# An antibody Fv against PTS sugar transporter subunit IIB

The target is PTS sugar transporter subunit IIB from Pseudomonadota.

Target sequence: MKKIFLCCAAGMSTSMVMNKMKQAAAAQGIAVDIIAVSMDDFERTLPNYDCCLLGPQIKYKFEEFNKKAAAVGKRVAVIDSMDYGMMRGDKILAAALALLDEPSLNK

Starting heavy and light chains, each numbered sequentially: VH: QVQLVQSGAEVKKPGSSVKVSCKASGGTFTSRYIHWVRQAPGQGLEWIGRIDLEDGETNYNQKFKGRATITADKSTSTAYMELSSLRSEDTAVYYCARHGYGLMDILAYWGQGTLVTVSS VL: QIQLTQSPSSLSASVGDRVTITCSASSSISFVYWYQQKPGKAPKAWIYYTSNLESGVPSRFSGSGSGTDYTLTISSLQPEDFATYYCQQDDEDLWTFGGGTKVEIK

Predicted starting complex, target first:
Amino acid sequence: MKKIFLCCAAGMSTSMVMNKMKQAAAAQGIAVDIIAVSMDDFERTLPNYDCCLLGPQIKYKFEEFNKKAAAVGKRVAVIDSMDYGMMRGDKILAAALALLDEPSLNK
Amino acid sequence: QVQLVQSGAEVKKPGSSVKVSCKASGGTFTSRYIHWVRQAPGQGLEWIGRIDLEDGETNYNQKFKGRATITADKSTSTAYMELSSLRSEDTAVYYCARHGYGLMDILAYWGQGTLVTVSS
Amino acid sequence: QIQLTQSPSSLSASVGDRVTITCSASSSISFVYWYQQKPGKAPKAWIYYTSNLESGVPSRFSGSGSGTDYTLTISSLQPEDFATYYCQQDDEDLWTFGGGTKVEIK
Repeated sequence: MKKIFLCCAAGMSTSMVMNKMKQAAAAQGIAVDIIAVSMDDFERTLPNYDCCLLGPQIKYKFEEFNKKAAAVGKRVAVIDSMDYGMMRGDKILAAALALLDEPSLNK
Repeated sequence: QVQLVQSGAEVKKPGSSVKVSCKASGGTFTSRYIHWVRQAPGQGLEWIGRIDLEDGETNYNQKFKGRATITADKSTSTAYMELSSLRSEDTAVYYCARHGYGLMDILAYWGQGTLVTVSS
Repeated sequence: QIQLTQSPSSLSASVGDRVTITCSASSSISFVYWYQQKPGKAPKAWIYYTSNLESGVPSRFSGSGSGTDYTLTISSLQPEDFATYYCQQDDEDLWTFGGGTKVEIK
């Protein structure tokens, strides 16, 4: 089971995006555990999850959070701003799954 | 390793259309989007739109709505941009471009450009 | 739609000079991205999320700003920095680019 956490500035949009991703996973028969946390909870959440997606409002945290995740062999990516605004849960889920698949292939 | 290879230059008459291709190869990407950006001679860059190579969904700059059609062939990893009702001000270099690794928003990979000249 | 205005449109400076290019947005935006373009070449990704340098970009380059006002700075201009620099924003469903700043070396 893939474990994904969304790290955002908080708010209704984050919960709606998470729910859209869960709906897309269910429609595709994909077993996932998806939660949304505030950026203050990044470090305490990271050990229990496979990757982190950053909401576009906090993409300035990418360098800091990706460095912390890389130190424990994990990945961070920023959610595409248009996909986030349109709540395209299927595309956001697909990006998270791609992030998990082969992080070292594109060197 | 990552390559975006575009079709060759075209000379067109006003009122006709042009279709530029962009074949993507190499690399692993978290973003499935190919973007189209143009640059008129001596001018800046202008975003036309983008396409998801997997499902064909598009987003367009409203300026080009009704004239630009972006399509994709998933089996060949090729995107196409067709611009209709050409005018002389559509003379430009047309680029395809793609995001870098991760969900970064900056366009890290660019095709070589396709010059489209519209003249009567 | 959000408009980006770059200033100056062009400049000439000597090797070793400090160069600052501005990018002003018509309304508040979250980030800017910078591209370097040399004549006859496609743009190159240069700075992302306002202040982060792309791989291979020399440390003499920096980016800063917030809200409507953003800058790209070259601390000590080198001959290879001759290029046009474009800012770009991606808020919501609209990507727009600035008009560019051409940097010429005296």

All structures and binding outcomes described here are computed predictions, not measurements.

## Heavy CDR3 and the light-chain loops

The first step changes heavy Leu103 to Ile. The leucine sits in CDR-H3 and rests against target Ala77 and Ala95. The variant is predicted to bind more loosely than the starting design, which remains the running best. No reliable bound arrangement emerges, so there are no contacts to explain the loss.

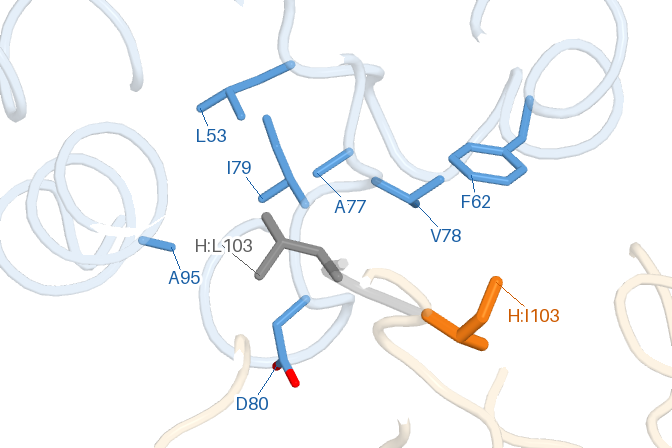
Heavy Leu103 to Ile, laid onto the earlier pose near target Phe62, Ala77 and Ala95, with the old side chain gray, the new one orange and target residues blue. In every panel, a dashed line is a polar contact in that particular model; the text follows the consensus of the predictions, so the two can differ.

The next step pairs heavy Leu103 to Phe, beside the same two alanines, with light Phe31 to Asp in CDR-L1, where the ring lies against target Lys59 and Tyr60. Carrying both, the binder is expected to attach about as firmly as before, and neither is kept. Heavy Phe103 adds target Val78 to its neighbors, light Asp31 trades packing for a salt bridge with target Lys59, and heavy Thr30 leaves target Leu99. A gain may offset a loss, or both changes may matter little.

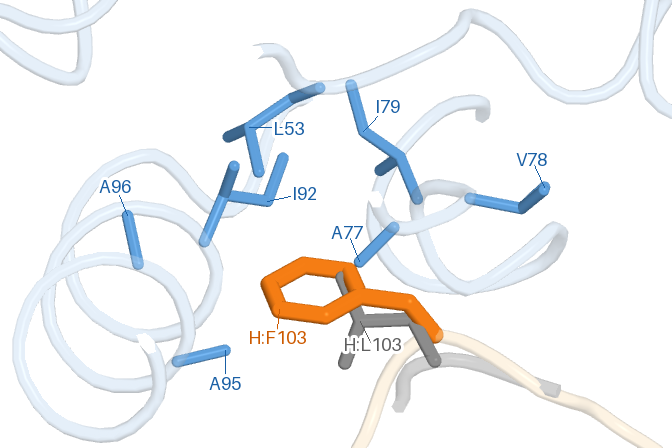
Heavy Leu103 to Phe, with target Ala77, Val78 and Ala95.

Light Leu94 to Gly removes a CDR-L3 side chain that only grazes target Met82. The substitution is predicted to favor binding and joins the running best. Glycine is just as marginal a contact, but heavy Asn59 gains a hydrogen bond to target Arg88, while heavy Thr30 loses target Leu99. Less bulk or a freer backbone may let the loop settle more comfortably.

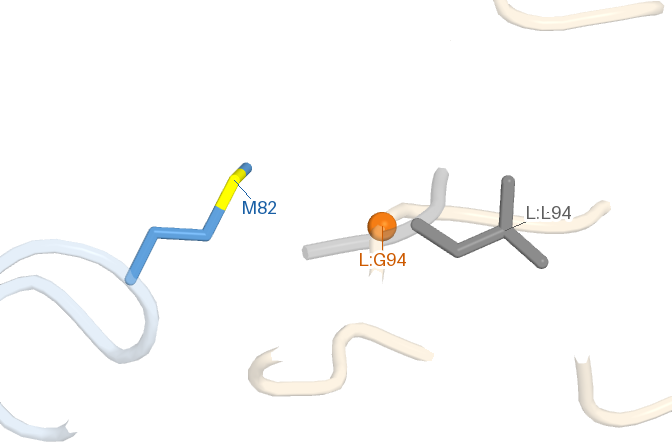
Light Leu94 to Gly, beside target Met82.

Light Phe31 to Ile replaces a ring that now touches target Pro56, Gln57 and Lys59. With it applied, predicted binding is greatly enhanced, and the isoleucine is carried forward. It lies against target Lys59 and Tyr60. Lysine has a long hydrocarbon stem beneath its charge, and a compact aliphatic group plausibly fits that stem and the neighboring tyrosine better than a broad ring does.

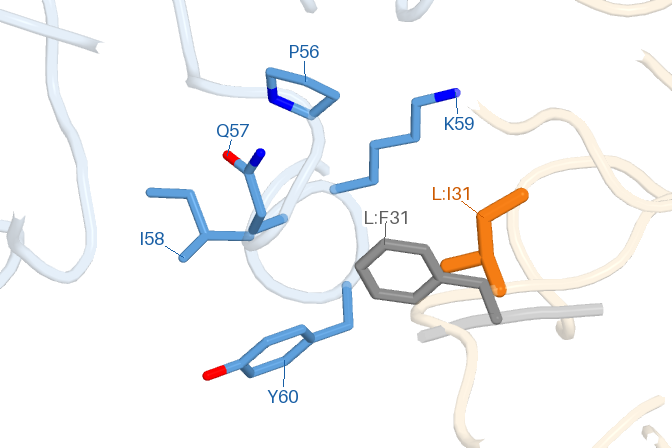
Light Phe31 to Ile, with target Pro56, Gln57, Lys59 and Tyr60.

Light Ile31 to Phe, at target Lys59 and Tyr60, is now combined with light Glu92 to Tyr. This CDR-L3 glutamate hydrogen-bonds to target Gln57 and touches target Gly85. Modelled binding is far looser than for the running best, so both are dropped. Light Phe31 keeps the same partners, while light Tyr92 turns to target Met82. Hydrogen bonds also vanish between heavy Thr58 and target Arg88, and between light Ser30 and the backbone of target Gln57. Undoing the previous gain probably contributes, though the pair cannot apportion the loss.

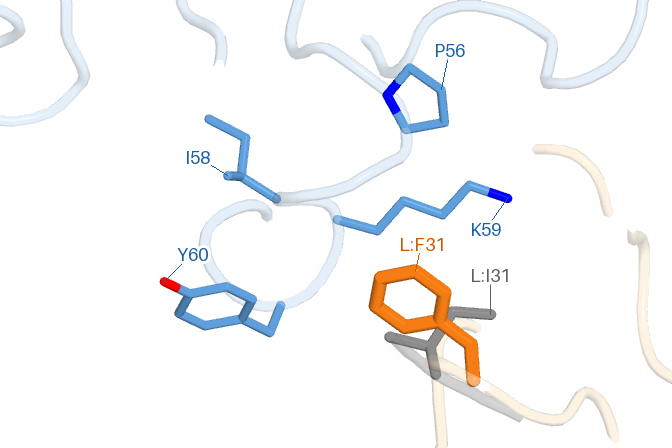
Light Ile31 to Phe, near target Pro56, Lys59 and Tyr60.

Heavy Leu103 to Phe returns, this time with light Trp95 to Tyr in CDR-L3. In the running best, the leucine contacts target Phe62 and the tryptophan contacts target Met82. Carrying the pair, the binder is predicted to attach more firmly, and both enter the running best. Heavy Phe103 spans target Ala77, Ala95 and Leu99, and light Tyr95 stays on target Met82. Heavy Met104 takes over target Phe62 and light Asp90 gains a hydrogen bond to target Ser81, although heavy Tyr101 leaves target Glu102. Fuller coverage of the nonpolar patch is a plausible reason, but neither substitution can be credited alone.

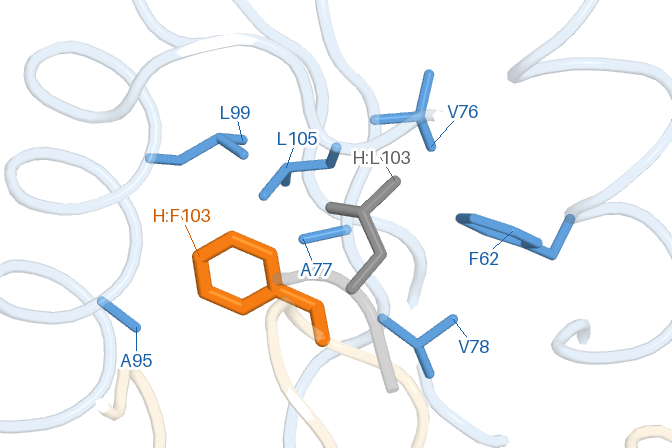
Heavy Leu103 to Phe, among target Phe62, Ala77, Ala95 and Leu99.

## Around target Lys59, Ser81 and Lys91

Light Tyr33 to Met removes a CDR-L1 hydrogen bond to target Lys59. The substitution is computed to be neutral for binding and is not adopted. Methionine finds no lasting partner on the target, which suggests that the hydrogen bond adds little. Polar groups give up water to pair with each other, so their net contribution can be small.

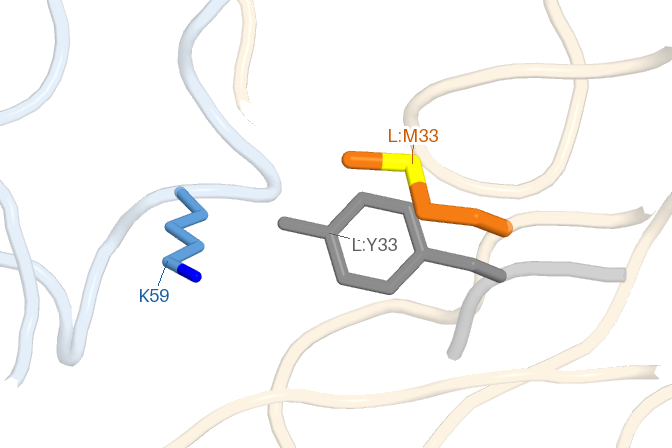
Light Tyr33 to Met, beside target Lys59.

Light Asp90 to Tyr replaces a CDR-L3 residue that forms a salt bridge with target Lys59 and a hydrogen bond with target Ser81. With this change, predicted binding is roughly maintained, and the running best stands. The binder shifts, and the tyrosine hydrogen-bonds to target Asp80 while lying along target Asp80, Ser81 and Met82. Heavy Phe29 and Tyr101 gain packing as light Ile31 and Tyr49 lose some. The new contacts seem to compensate for the old.

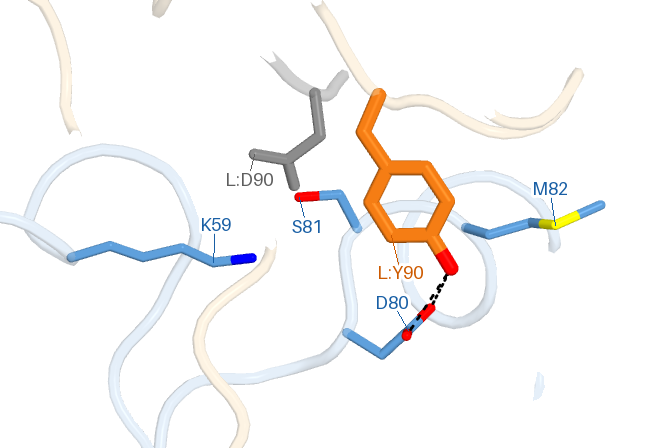
Light Asp90 to Tyr, with target Lys59, Asp80, Ser81 and Met82.

Heavy Glu57 to Lys comes together with light Ile31 to Asp. The glutamate, in CDR-H2, forms salt bridges with target Arg88 and Lys91, and the isoleucine covers target Lys59 and Tyr60. The pair is predicted to bind more loosely than the running best and is set aside. Heavy Lys57 hardly reaches target Arg88, while light Asp31 pairs with target Lys59 but no longer touches target Tyr60. A positive charge facing basic residues could be responsible, as could the lost nonpolar packing.

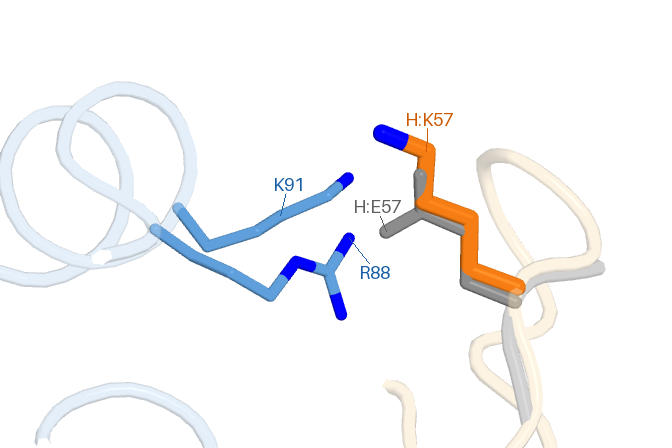
Heavy Glu57 to Lys, near target Arg88 and Lys91.

Light Asp90 to Pro and light Gly94 to Lys both alter CDR-L3. The aspartate engages target Lys59 and Ser81, whereas the glycine only skims target Met82. Carrying these, the binder is expected to attach far less firmly, and neither is retained. The proline just brushes target Ser81, as the lysine does target Met82. The binder moves, separating heavy Met104 from target Phe62 and light Ile31 from target Tyr60. Adding proline and removing glycine both restrict a backbone, so either could distort the loop.

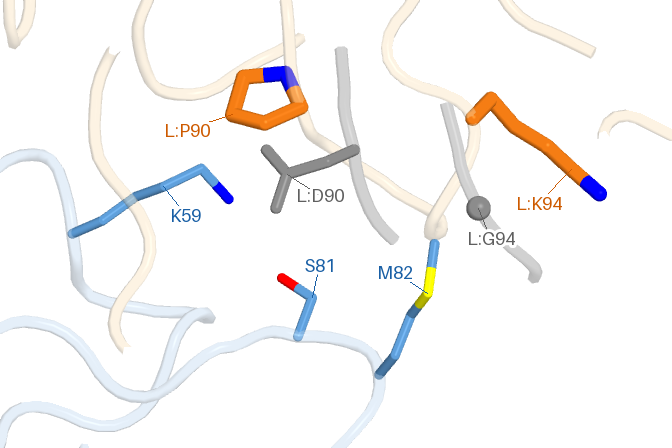
Light Asp90 to Pro and light Gly94 to Lys, with target Lys59, Ser81 and Met82.

Light Ile31 to Phe is next made alone, again at target Lys59 and Tyr60. It is predicted to be unfavorable for binding, so isoleucine stays. The ring touches only target Lys59, and light Glu92 loses target Gly85. This isolated reversal supports the inference that isoleucine has the better shape for the site, since both residues are hydrophobic.

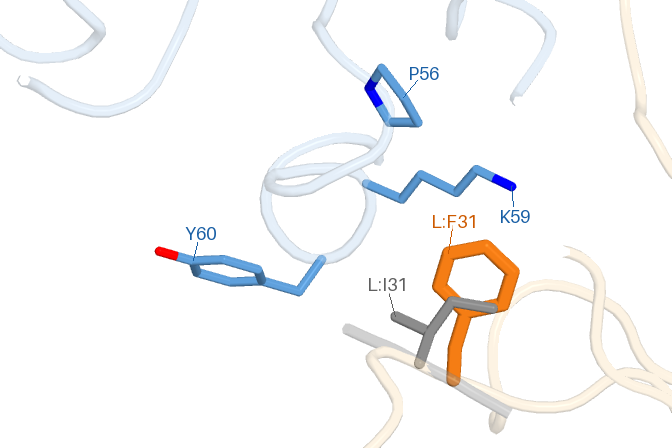
Light Ile31 to Phe, with target Pro56, Lys59 and Tyr60.

Light Asp91 to Ser accompanies light Glu92 to Tyr. The aspartate makes only glancing contact with target Ser81 and Met82, and the glutamate rests on target Gly85. With both applied, modelled binding is about the same, and the running best is unchanged. Each new residue keeps its predecessor's contacts, and light Tyr49 picks up target Lys59. Neither negative charge appears essential, which fits their lack of a salt bridge to the target.

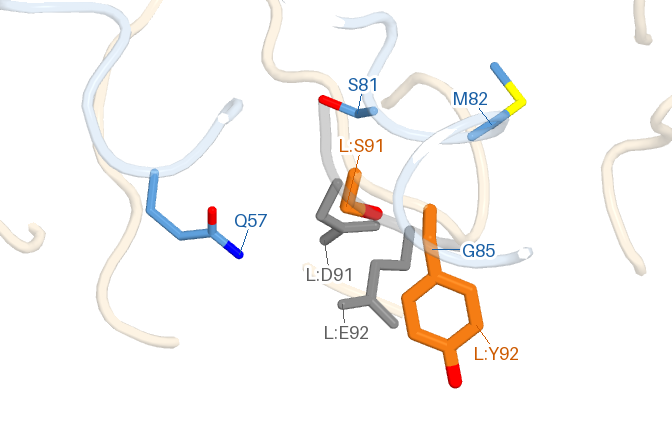
Light Glu92 to Tyr and light Asp91 to Ser, near target Gln57, Ser81, Met82 and Gly85.

Light Tyr48 to Arg, at a framework position with no stable target contact, is paired with light Asp90 to Gln, at target Lys59 and Ser81. Predicted binding is looser than for the running best, and the pair is discarded. The arginine finds no steady partner, and the glutamine makes only a backbone hydrogen bond with target Lys59. In the shifted complex, heavy Asp105 also loses its salt bridge to that lysine, heavy Phe103 leaves target Leu99, and heavy Met104 slides from target Phe62 to Val78 and Asp80. Losing both acidic partners of the lysine may be the cost, though neither substitution is isolated.

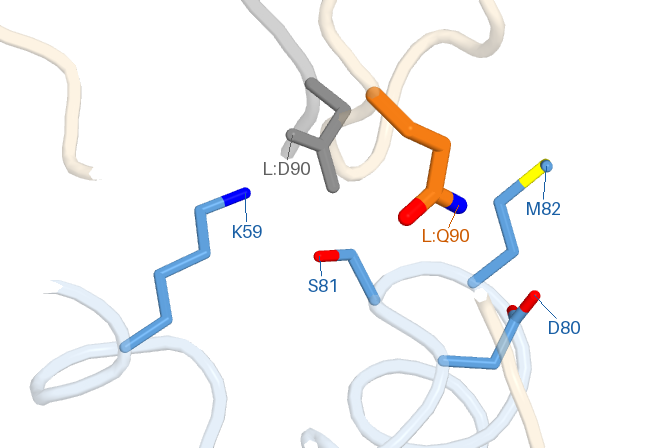
Light Asp90 to Gln, with target Lys59, Asp80, Ser81 and Met82.

Heavy Glu57 to Ser takes away the charge that pairs with target Arg88 and Lys91. Carrying serine, the binder is predicted to hold about as firmly, and the glutamate is retained. Serine hydrogen-bonds to target Lys91, heavy Tyr33 comes to rest on that lysine, and heavy Met104 loses target Phe62. Nearby heavy Asp52 and Asp55 may supply enough negative charge to make the glutamate dispensable.

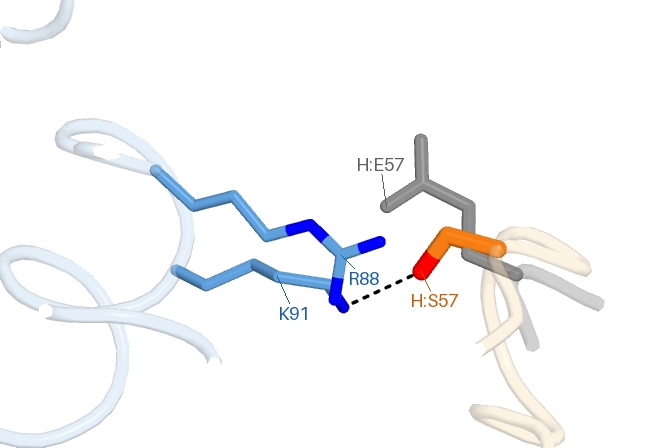
Heavy Glu57 to Ser, beside target Arg88 and Lys91.

## Around target Ala77 and Met82

Heavy Phe103 to Val shrinks the side chain covering target Ala77, Ala95 and Leu99. The substitution is predicted to be neutral, and phenylalanine stays. Valine settles against target Phe62 and Ala77, so an aromatic ring seems unnecessary here. Valine also branches next to the backbone, as isoleucine does, so branching alone cannot explain the earlier result with heavy Ile103.

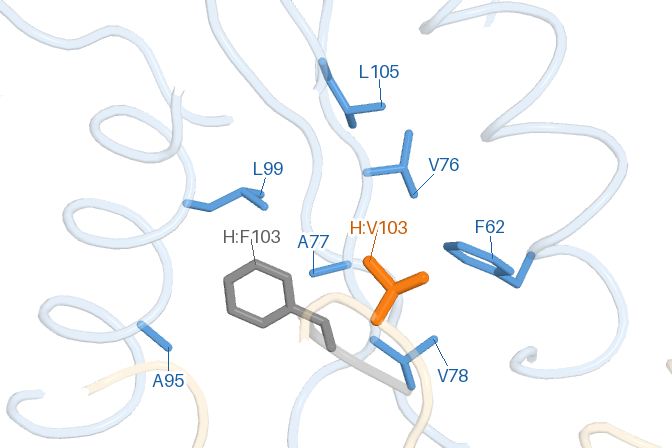
Heavy Phe103 to Val, among target Phe62, Ala77, Ala95 and Leu99.

Light Tyr48 to Asp is combined with light Gly94 to Phe. The tyrosine has no consistent target partner, and the glycine lies at the fringe of target Met82. With both applied, predicted binding is sharply reduced, and neither goes forward. The binder cannot be placed reliably on the target, so contacts offer no explanation.

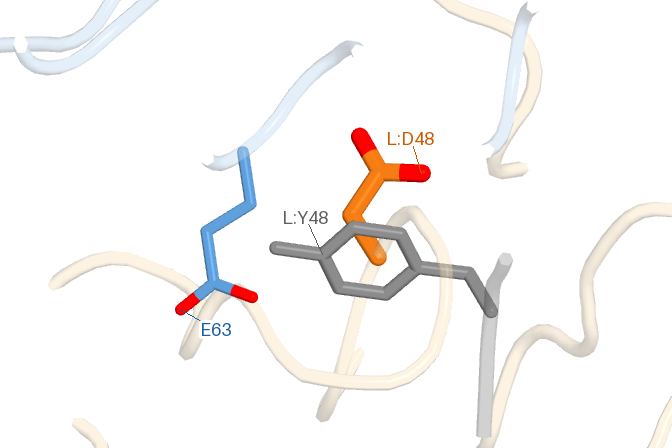
Light Tyr48 to Asp, near target Glu63.

Light Gly94 to Tyr changes only the residue at that faint contact with target Met82. The variant is modelled as binding far more loosely than the running best and is dropped. Despite its size, tyrosine scarcely meets the methionine. The binder shifts, parting heavy Phe103 from target Leu99, light Ile31 from target Tyr60, and light Glu92 from target Gly85. A change in loop shape may be spreading across the interface.

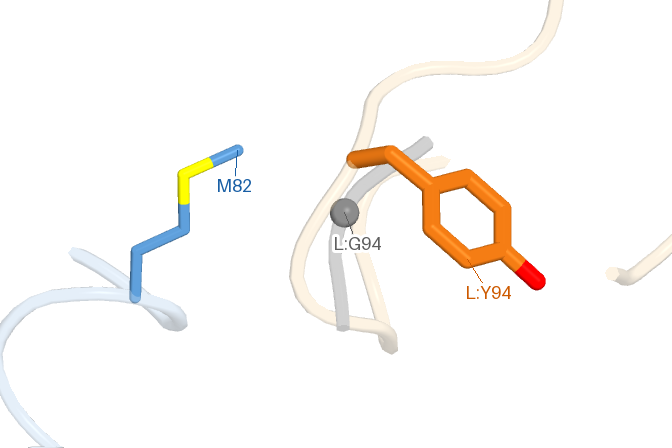
Light Gly94 to Tyr, beside target Met82.

Light Gly94 to Met puts a flexible, unbranched side chain in the same spot, at the edge of target Met82. Carrying it, the binder is expected to attach far less firmly, so glycine remains. Direct contact is still minimal, while heavy Phe103 loses target Leu99, light Asp90 loses its hydrogen bond to target Ser81, and light Glu92 leaves target Gly85. Leucine, tyrosine and methionine all trail glycine in single comparisons, and the pairs containing lysine or phenylalanine agree. The loop probably needs either the empty space or a backbone shape that glycine allows.

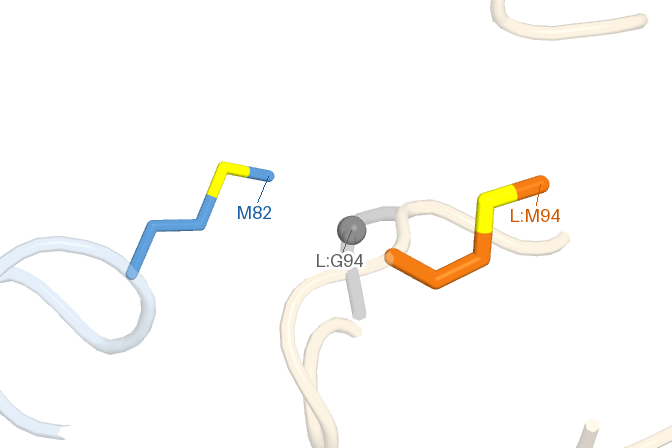
Light Gly94 to Met, beside target Met82.

## The whole interface

The best design overall carries heavy Leu103 to Phe, light Phe31 to Ile, light Leu94 to Gly and light Trp95 to Tyr. It is predicted to bind far better than the starting design, and its interface is modelled with confidence.

Final sequences: VH: QVQLVQSGAEVKKPGSSVKVSCKASGGTFTSRYIHWVRQAPGQGLEWIGRIDLEDGETNYNQKFKGRATITADKSTSTAYMELSSLRSEDTAVYYCARHGYGFMDILAYWGQGTLVTVSS VL: QIQLTQSPSSLSASVGDRVTITCSASSSISIVYWYQQKPGKAPKAWIYYTSNLESGVPSRFSGSGSGTDYTLTISSLQPEDFATYYCQQDDEDGYTFGGGTKVEIK

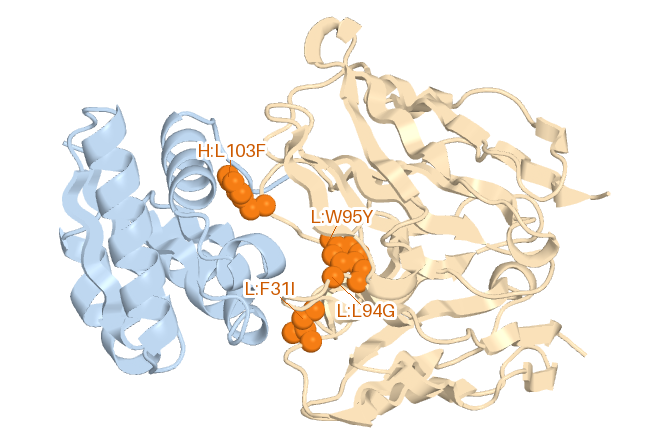
The final complex, with the target pale blue, the binder pale orange and the side chains that differ from the start as orange spheres.

The predictions most clearly favor glycine at light 94, although it hardly contacts the target, and a compact hydrophobic isoleucine at light 31, against target Lys59 and Tyr60. They also favor heavy Phe103 and light Tyr95 as a pair. The former covers target Ala77, Ala95 and Leu99, though valine serves about as well. The latter joins heavy Trp47, Arg50 and Asn59 around target Met82.

Complementary charges surround this packing in the model. Light Asp90 and heavy Asp105 meet target Lys59; heavy Asp52, Asp55 and Glu57 meet target Lys91; and heavy Arg50 meets target Asp80 and Asp83. Of these, only light 90 and heavy 57 are varied, and each tolerates an uncharged replacement that makes contacts of its own.

The predictions argue most strongly against bulky side chains at light 94, and also against phenylalanine at light 31. More tentatively, because the evidence comes from paired substitutions, they discourage a positive charge facing target Arg88 and Lys91, and changes that leave target Lys59 without an acidic partner.